The target is a bacterial DUF2442 domain-containing protein: MNPRIKQVIPRDDYKLLLFFTNGEKGVYDCLHLLDFGVFKELQDKNYFKLAKALHGTVVWPHEQDICPDTLYLDSVKENA

The starting binder is a 126-residue nanobody: QVQLQESGGGLVQAGGSLRLSCAASGNISSINMMGWYRQAPGKERELVASIYSSGSIRYADSVKGRFTISRDNAKNTVYLQMNSLKPEDTAVYYCAAYILSRSYYGGYYHRITRYWGQGTQVTVSS

A model of the two together, with the target as the first chain:
Amino acid sequence: MNPRIKQVIPRDDYKLLLFFTNGEKGVYDCLHLLDFGVFKELQDKNYFKLAKALHGTVVWPHEQDICPDTLYLDSVKENA
Amino acid sequence: QVQLQESGGGLVQAGGSLRLSCAASGNISSINMMGWYRQAPGKERELVASIYSSGSIRYADSVKGRFTISRDNAKNTVYLQMNSLKPEDTAVYYCAAYILSRSYYGGYYHRITRYWGQGTQVTVSS
């Protein structure tokens, strides 16, 4: 199974710095999500930065989340 | 679960045309966007064209005026008409779909999930 999200650090440019349970780090670009219905709220940077790691993925207060497999497979990986 | 099947790739001479198809199956009622991405050797996968459930369409600057995305809702299929092809269009073309679904874990979440097709090779010779 793909690694899950252990920690997230939201950034100013609509990217998420992700720390995975296997020790990998990655950057996920949320720009494409900003046009999707309830995810349009993420356009507000004060709201975007409220992202948190919960139950192996990334969530926002108004019940948006991203599939953890999507986060792992689509993030650009960095050196561990 | 959504499955994406691409077709229509191949070898074509510069200035020629190809039409790519991507048929979606499975739980397709939740699809909010379908699109085409491409990846040339040694390069990152990049967006080529997308069509949203609203009817809104986006194109990469490098393909505007040459490529057209369209959708047949009855067949749950998106098409990419590629005209005036150039050698730099050579890449593996991937269909993608973005799904909004419900995720239940002590409450209901609006979950975004992205599915990829297997890819189809487009080769444009000079």
């Amino acid at each position: 199974m793909n690694p899950r999200i252990k920690q997230v650090i939201p950034r100013d440019d609509y990217k998420l710095l992700l720390f995975f349970t296997n020790g990998e780090k990655g950057v996920y670009d949320c720009l494409h999500l900003l046009d999707f219905g309830v995810f349009k709220e993420l356009q507000d940077k004060n709201y975007f930065k409220l992202a948190k790691a919960l139950h192996g993925t990334v969530v926002w207060p108004h019940e948006q989340d991203i599939c953890p497999d999507t986060l792992y497979l689509d993030s650009v990986k960095e050196n561990a | 679960q959504v499955q994406l099947q691409e077709s229509g790739g191949g070898l074509v001479q510069a200035g020629g045309s190809l039409r790519l198809s991507c048929a979606a199956s499975g739980n397709i009622s939740s699809i909010n966007m379908m699109g085409w991405y491409r990846q040339a050797p040694g390069k990152e996968r990049e967006l080529v064209a997308s069509i949203y459930s609203s009817g809104s369409i986006r194109y990469a600057d490098s393909v505007k005026g040459r490529f057209t995305i369209s959708r047949d809702n009855a067949k749950n299929t998106v098409y990419l008409q590629m005209n005036s092809l150039k050698p730099e269009d050579t890449a593996v073309y991937y269909c993608a779909a973005y799904i909004l679904s419900r995720s239940y874990y002590g409450g209901y979440y609006h979950r975004i999930t992205r599915y990829w097709g297997q890819g189809t090779q487009v080769t444009v010779s000079s």

The site on the target combines a hydrophobic patch (Leu33, Phe36, Val38, Phe39), an exposed backbone stretch from Glu63 to Cys67, and acidic side chains including Asp35, Asp65 and Asp74. The nanobody's CDR3 loop pairs with that backbone and covers the patch, with help from CDR1 and CDR2.

All structures and binding outcomes here are computed, not measured. Numbering runs sequentially along each chain rather than by an antibody scheme, and residues are the binder's unless marked as the target's. Each design mutates the current lead, initially the starting nanobody, and only an improvement is carried forward.

## Design 1: Tyr98 and Tyr105

The predicted affinity of p.Tyr98Trp/p.Tyr105Trp comes out about even with the starting nanobody. Trp98 still meets target Leu33 and Phe36 and adds target His32, while position 105 lets go of target His55. Gain and loss may cancel.

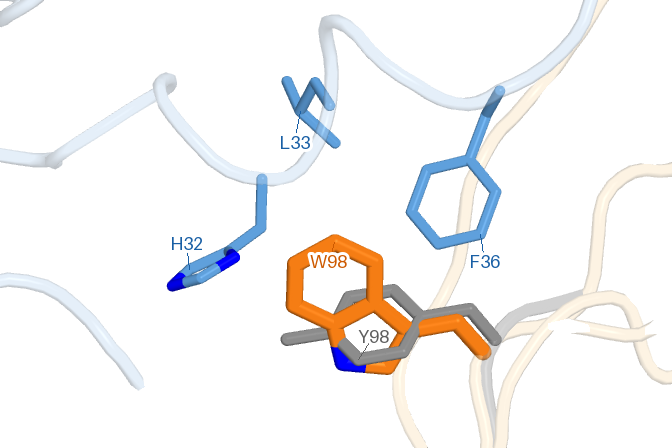
The p.Tyr98Trp mutation, old side chain gray and new one orange, with target His32, Leu33 and Phe36 in blue. Throughout, dashed lines are the polar contacts of just the one model drawn; some don't hold up in repeat predictions, and the text doesn't count them.

## Design 2: Arg58 and Leu100

In the computational screen, p.Arg58Ser/p.Leu100Gly is predicted to weaken binding sharply. In the lead, Arg58 forms a salt bridge with target Asp35 and Leu100 rests on target Phe39. The variant cannot be placed reliably, and either loss could be responsible.

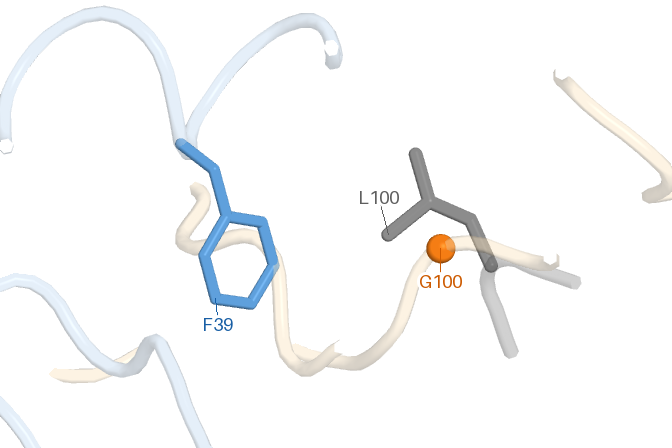
The p.Leu100Gly mutation, overlaid on the lead's pose, beside target Phe39.

## Design 3: Thr113 and Arg114

As modelled, p.Thr113Ala/p.Arg114Asp seems to hurt binding badly. Thr113 normally lies against target Cys67, while Arg114 pairs with target Asp74. No dependable complex emerges, plausibly because an acid now faces an acid.

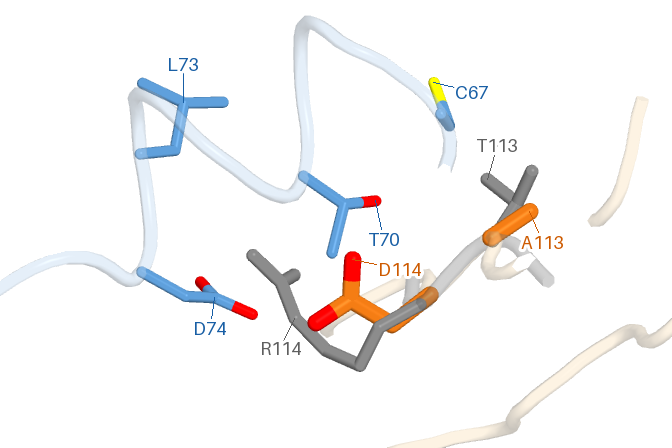
The p.Thr113Ala/p.Arg114Asp mutations on the lead's pose, with target Cys67, Thr70 and Asp74.

## Design 4: Arg111 and Ile112

With p.Arg111Ser/p.Ile112Phe, the binder is predicted to fall far short of the current lead. Serine cannot keep Arg111's salt bridge to target Asp65, and phenylalanine enlarges the residue covering the hydrophobic patch. The binding geometry is too uncertain to separate their effects.

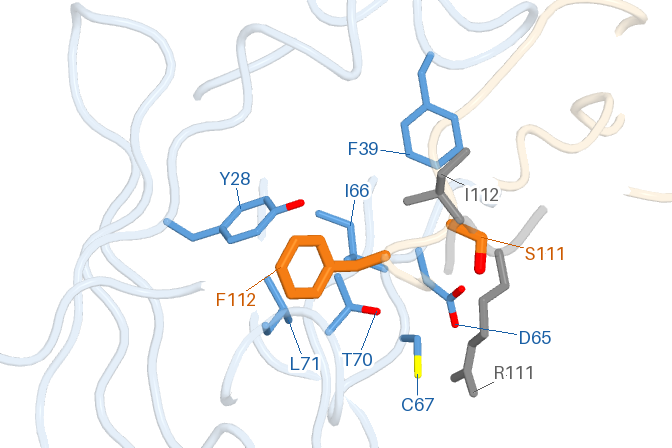
The p.Arg111Ser/p.Ile112Phe mutations on the lead's pose, with target Phe39, Asp65 and Cys67.

## Design 5: Ser56 and His110

In a word, the prediction for p.Ser56Arg/p.His110Arg is better. Like histidine, Arg110 leans on target Val38, but it gains a hydrogen bond to the backbone of target His62 while losing a backbone bond to target Glu63. Position 56, previously out of steady contact, grazes target Asp35, and Tyr104 settles onto target His55. Extra positive charge may suit this acidic surface. Both mutations enter the current lead.

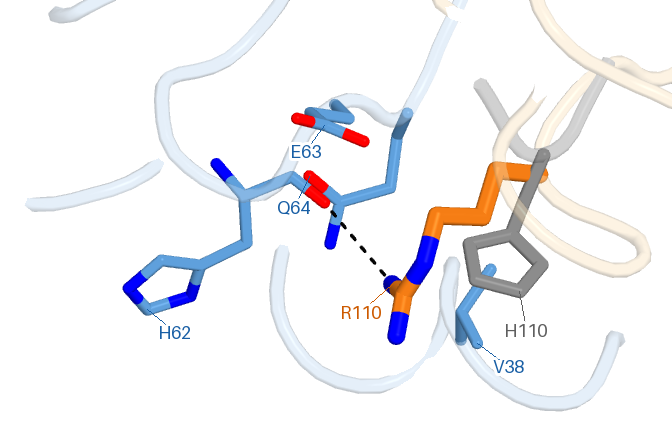
The p.His110Arg mutation with target Val38, His62 and Glu63.

## Design 6: Ile112, Thr113 and Arg114

The computed affinity of p.Ile112Tyr/p.Thr113Ser/p.Arg114His comes out far behind the current lead. Tyrosine brings a hydroxyl to the hydrophobic patch, and mostly neutral histidine is a poor substitute for arginine opposite target Asp74. Without a trustworthy structure, both explanations are tentative.

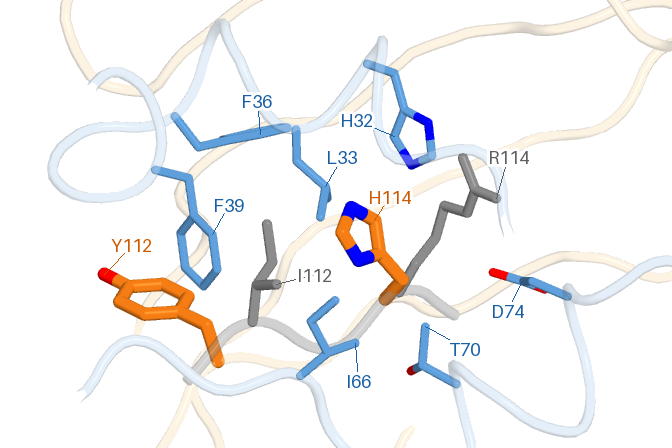
The p.Ile112Tyr/p.Arg114His mutations on the lead's pose, with target Leu33, Phe36 and Asp74.

## Design 7: Ser103, Arg111 and Arg114

The screen predicts much weaker binding for p.Ser103Arg/p.Arg111Lys/p.Arg114Tyr. Ser103 only skims the target, but the two original arginines form salt bridges to target Asp65 and Asp74. Lysine keeps the charge, so tyrosine is the likelier culprit, though the variant finds no clear placement.

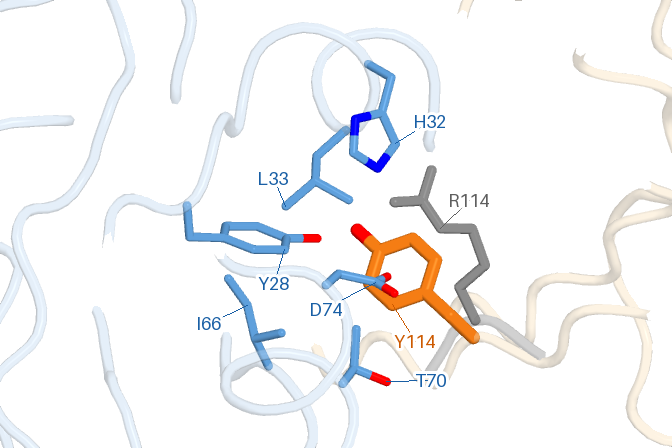
The p.Arg114Tyr mutation on the lead's pose, with target His32, Thr70 and Asp74.

## Design 8: Tyr105 and Arg114

In the model, p.Tyr105Ser/p.Arg114Asp appears to harm binding greatly. Ser105 gives up tyrosine's contacts with target Leu54 and Glu63. Asp114 hydrogen-bonds to target Thr70 but sits close to target Asp74, suggesting that repulsion has replaced the salt bridge.

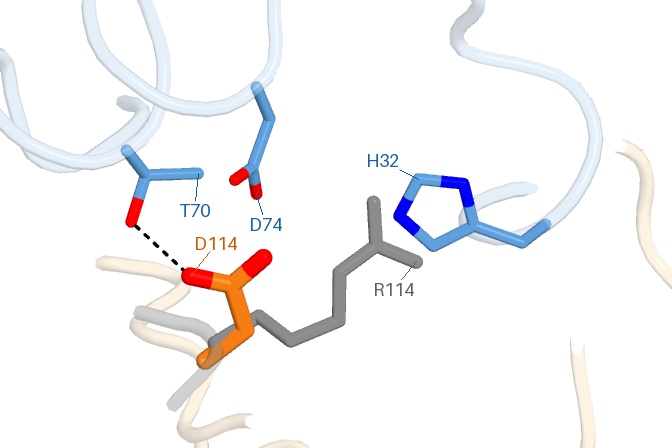
The p.Arg114Asp mutation with target His32, Thr70 and Asp74.

## Design 9: Leu100, Ile112 and Thr113

Carrying p.Leu100Ile/p.Ile112Phe/p.Thr113Ser, the binder is predicted to outperform the current lead, and replaces it. Where Leu100 only brushes target Phe39, Ile100 nestles against target Phe36 and Phe39. Phe112 trades target Ile66 for target His32, keeping its place on the patch and its backbone bonds. Ser113 loosens from target Cys67, and Arg58 loses its salt bridge.

Better hydrophobic fit may outweigh those losses. Phe112's presence here also points suspicion in design 4 toward p.Arg111Ser.

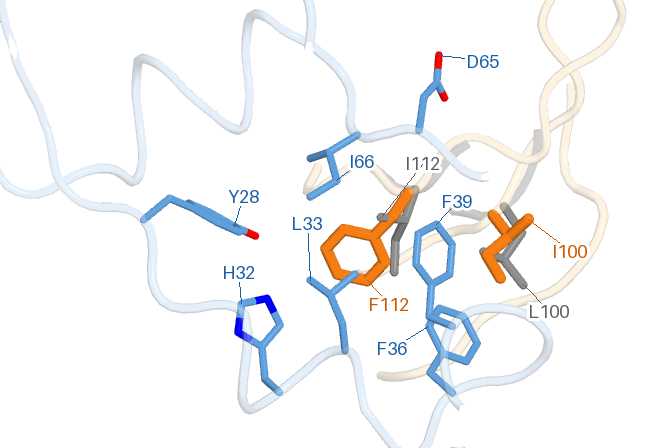
The p.Leu100Ile/p.Ile112Phe mutations with target His32, Leu33, Phe36 and Phe39.

## Design 10: Asn32, Ile100 and Ser103

The short verdict on p.Asn32Gly/p.Ile100Trp/p.Ser103Gly is much worse predicted binding. Gly32 retains little of asparagine's contact with target Phe36, Trp100 misses target Phe39, and Gly103 loses a faint touch on target Asp65. Poorer coverage of the patch is a plausible cause.

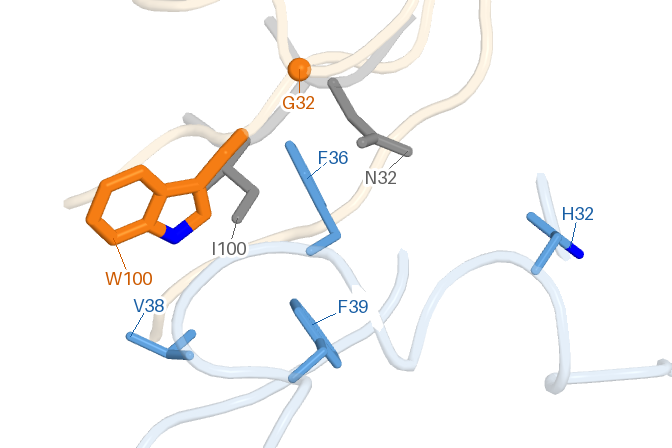
The p.Asn32Gly/p.Ile100Trp mutations with target Phe36, Val38 and Phe39.

## Design 11: Tyr108 and Arg110

Against the current lead, the modelled affinity of p.Tyr108Phe/p.Arg110Gln comes out roughly level. Either ring at 108 merely grazes target Glu63. Gln110 loses arginine's side-chain hydrogen bonds but keeps the backbone pairing and the contact with target Val38, so a charge here looks dispensable.

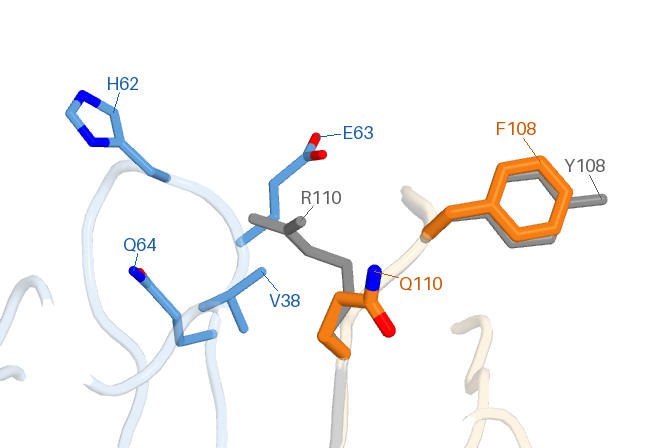
The p.Tyr108Phe/p.Arg110Gln mutations with target Val38, His62 and Glu63.

## Design 12: Arg110 and Phe112

Screened computationally, p.Arg110Lys/p.Phe112Asp is expected to weaken binding severely. Lysine is a conservative swap, whereas aspartate puts a charge where a ring covers target Leu33, Phe36 and Phe39. Burying that charge is probably costly, although no reliable complex shows it.

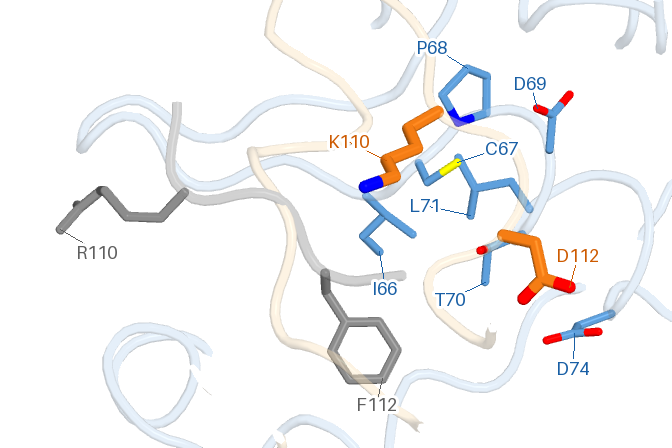
The p.Arg110Lys/p.Phe112Asp mutations on the lead's pose, with target Ile66, Cys67 and Thr70.

## Design 13: Arg58 and Tyr98

By the prediction, p.Arg58Gln/p.Tyr98Ala seems to help binding, and the variant becomes the current lead. Position 58 goes from no steady contact to brushing target Asp35. Position 98 switches from target His32 to target Phe36, which Met33 and Tyr52 also regain, and Ile100 reaches target Val38. Removing a bulky ring may let the patch sit closer, though neither mutation is tested alone.

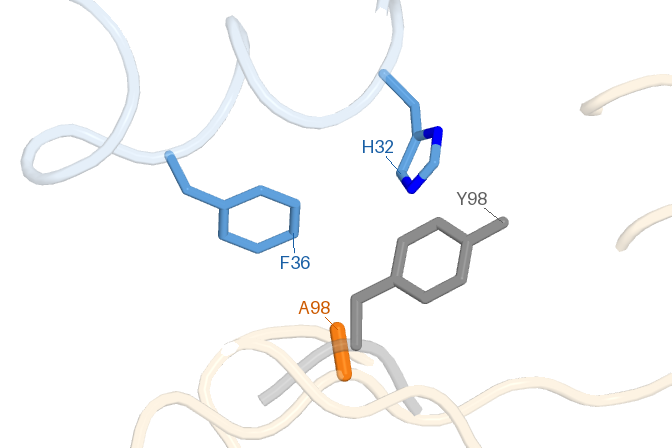
The p.Tyr98Ala mutation with target His32 and Phe36.

## Design 14: Ile100, Arg110 and Arg114

Assessed in the model, p.Ile100Arg/p.Arg110Leu/p.Arg114Gln underperforms the current lead by a wide margin. It puts a charge at the hydrophobic patch and removes the side chains bonding to target His62 and Asp74. Any of these could contribute, and the bound arrangement is unresolved.

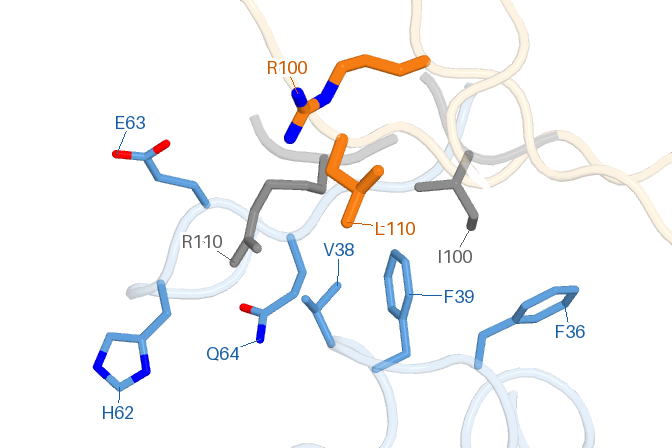
The p.Ile100Arg/p.Arg110Leu mutations with target Phe36, Val38, Phe39 and His62.

## Design 15: Asn32, Tyr109 and Ser113

One word sums up the prediction for p.Asn32Asp/p.Tyr109His/p.Ser113Thr: neutral. Asp32 stays against target Phe36, and Thr113 firms up contact with target Cys67. His109 keeps target Glu63 but loses target Val59, Gln64 and Asp65, contacts that may be minor or compensated.

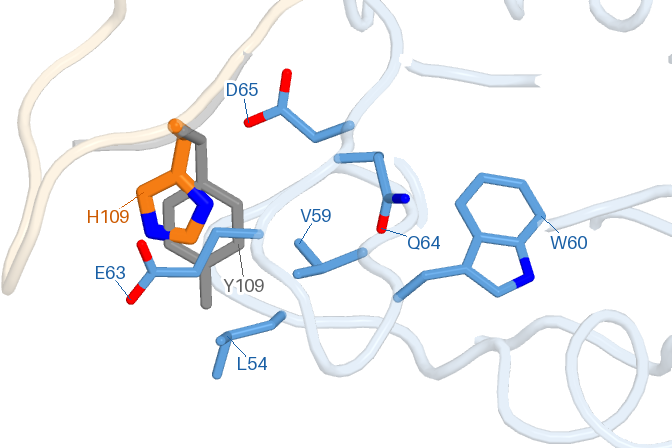
The p.Tyr109His mutation with target Val59, Glu63, Gln64 and Asp65.

## Design 16: Tyr52 and Ser113

The predicted affinity of p.Tyr52Trp/p.Ser113Ile comes out behind the current lead. Trp52 meets target Asp35 and Phe36 as tyrosine does, and Ile113 sits more firmly on target Cys67 than serine. These contacts don't explain the decline.

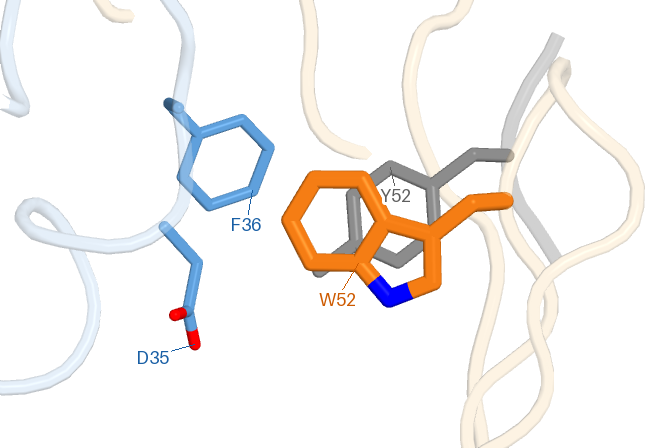
The p.Tyr52Trp mutation with target Asp35 and Phe36.

## Design 17: Phe112 and Arg114

In the screen, p.Phe112Pro/p.Arg114Leu is predicted to weaken binding drastically. Phe112 pairs its backbone with target Asp65 and Cys67, and proline lacks both its amide hydrogen and its aromatic ring. Leucine cannot form the salt bridge to target Asp74. Either could explain why no convincing complex appears.

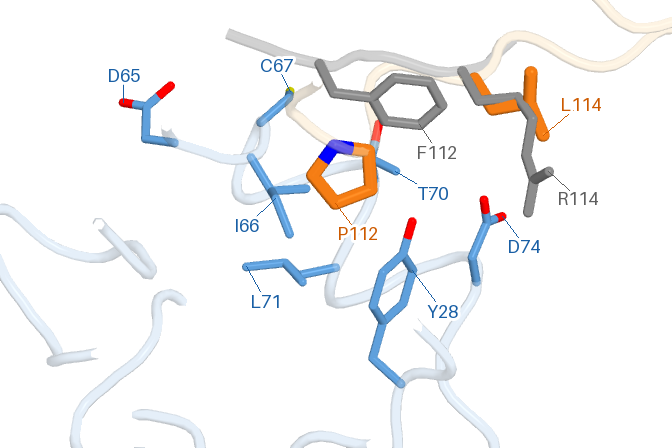
The p.Phe112Pro/p.Arg114Leu mutations on the lead's pose, with target Asp65, Cys67 and Asp74.

## Design 18: Asn32 and Tyr108

As computed, p.Asn32Gly/p.Tyr108Lys seems to hurt binding heavily. Lys108 turns a glancing contact with target Glu63 into a salt bridge. However, Gly32 again nearly loses target Phe36, Ile100 leaves target Val38, and Arg114's bridge to target Asp74 breaks. The new ion pair apparently cannot repay those losses.

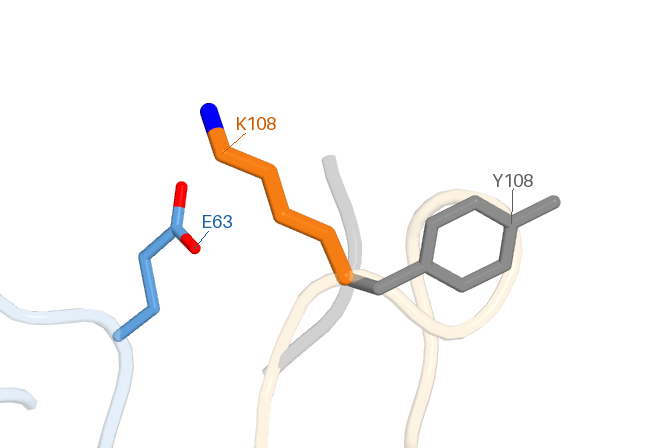
The p.Tyr108Lys mutation with target Glu63.

## What this target wants

The best overall is design 13, predicted to bind far better than the start. It carries p.Ser56Arg/p.Arg58Gln/p.Tyr98Ala/p.Leu100Ile/p.His110Arg/p.Ile112Phe/p.Thr113Ser.

Its sequence is: QVQLQESGGGLVQAGGSLRLSCAASGNISSINMMGWYRQAPGKERELVASIYSSGRIQYADSVKGRFTISRDNAKNTVYLQMNSLKPEDTAVYYCAAAIISRSYYGGYYRRFSRYWGQGTQVTVSS

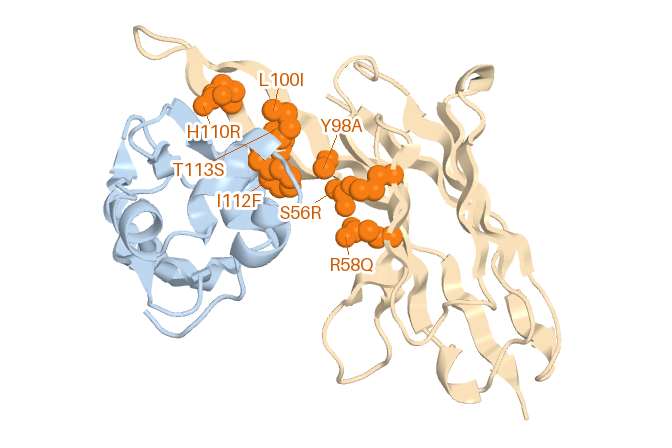
The final complex, target pale blue and binder pale orange, with side chains that differ from the start as orange spheres.

The predictions favor a CDR3 whose backbone at 110 and 112 pairs with target Glu63, Asp65 and Cys67. Over the target's hydrophobic patch, they favor Ile100 and Phe112 beside a small Ala98, with Met33, Tyr52 and asparagine or aspartate at 32 surrounding target Phe36.

They also favor arginines at 111 and 114, facing target Asp65 and Asp74. Every design replacing either fares far worse, though always alongside other mutations. There is more latitude at 110 (arginine or glutamine) and 113 (serine or threonine).

On the same combined evidence, the predictions argue against glycine at 32; glycine, tryptophan or arginine at 100; aspartate, proline or tyrosine at 112; and an acid at 114 opposite target Asp74.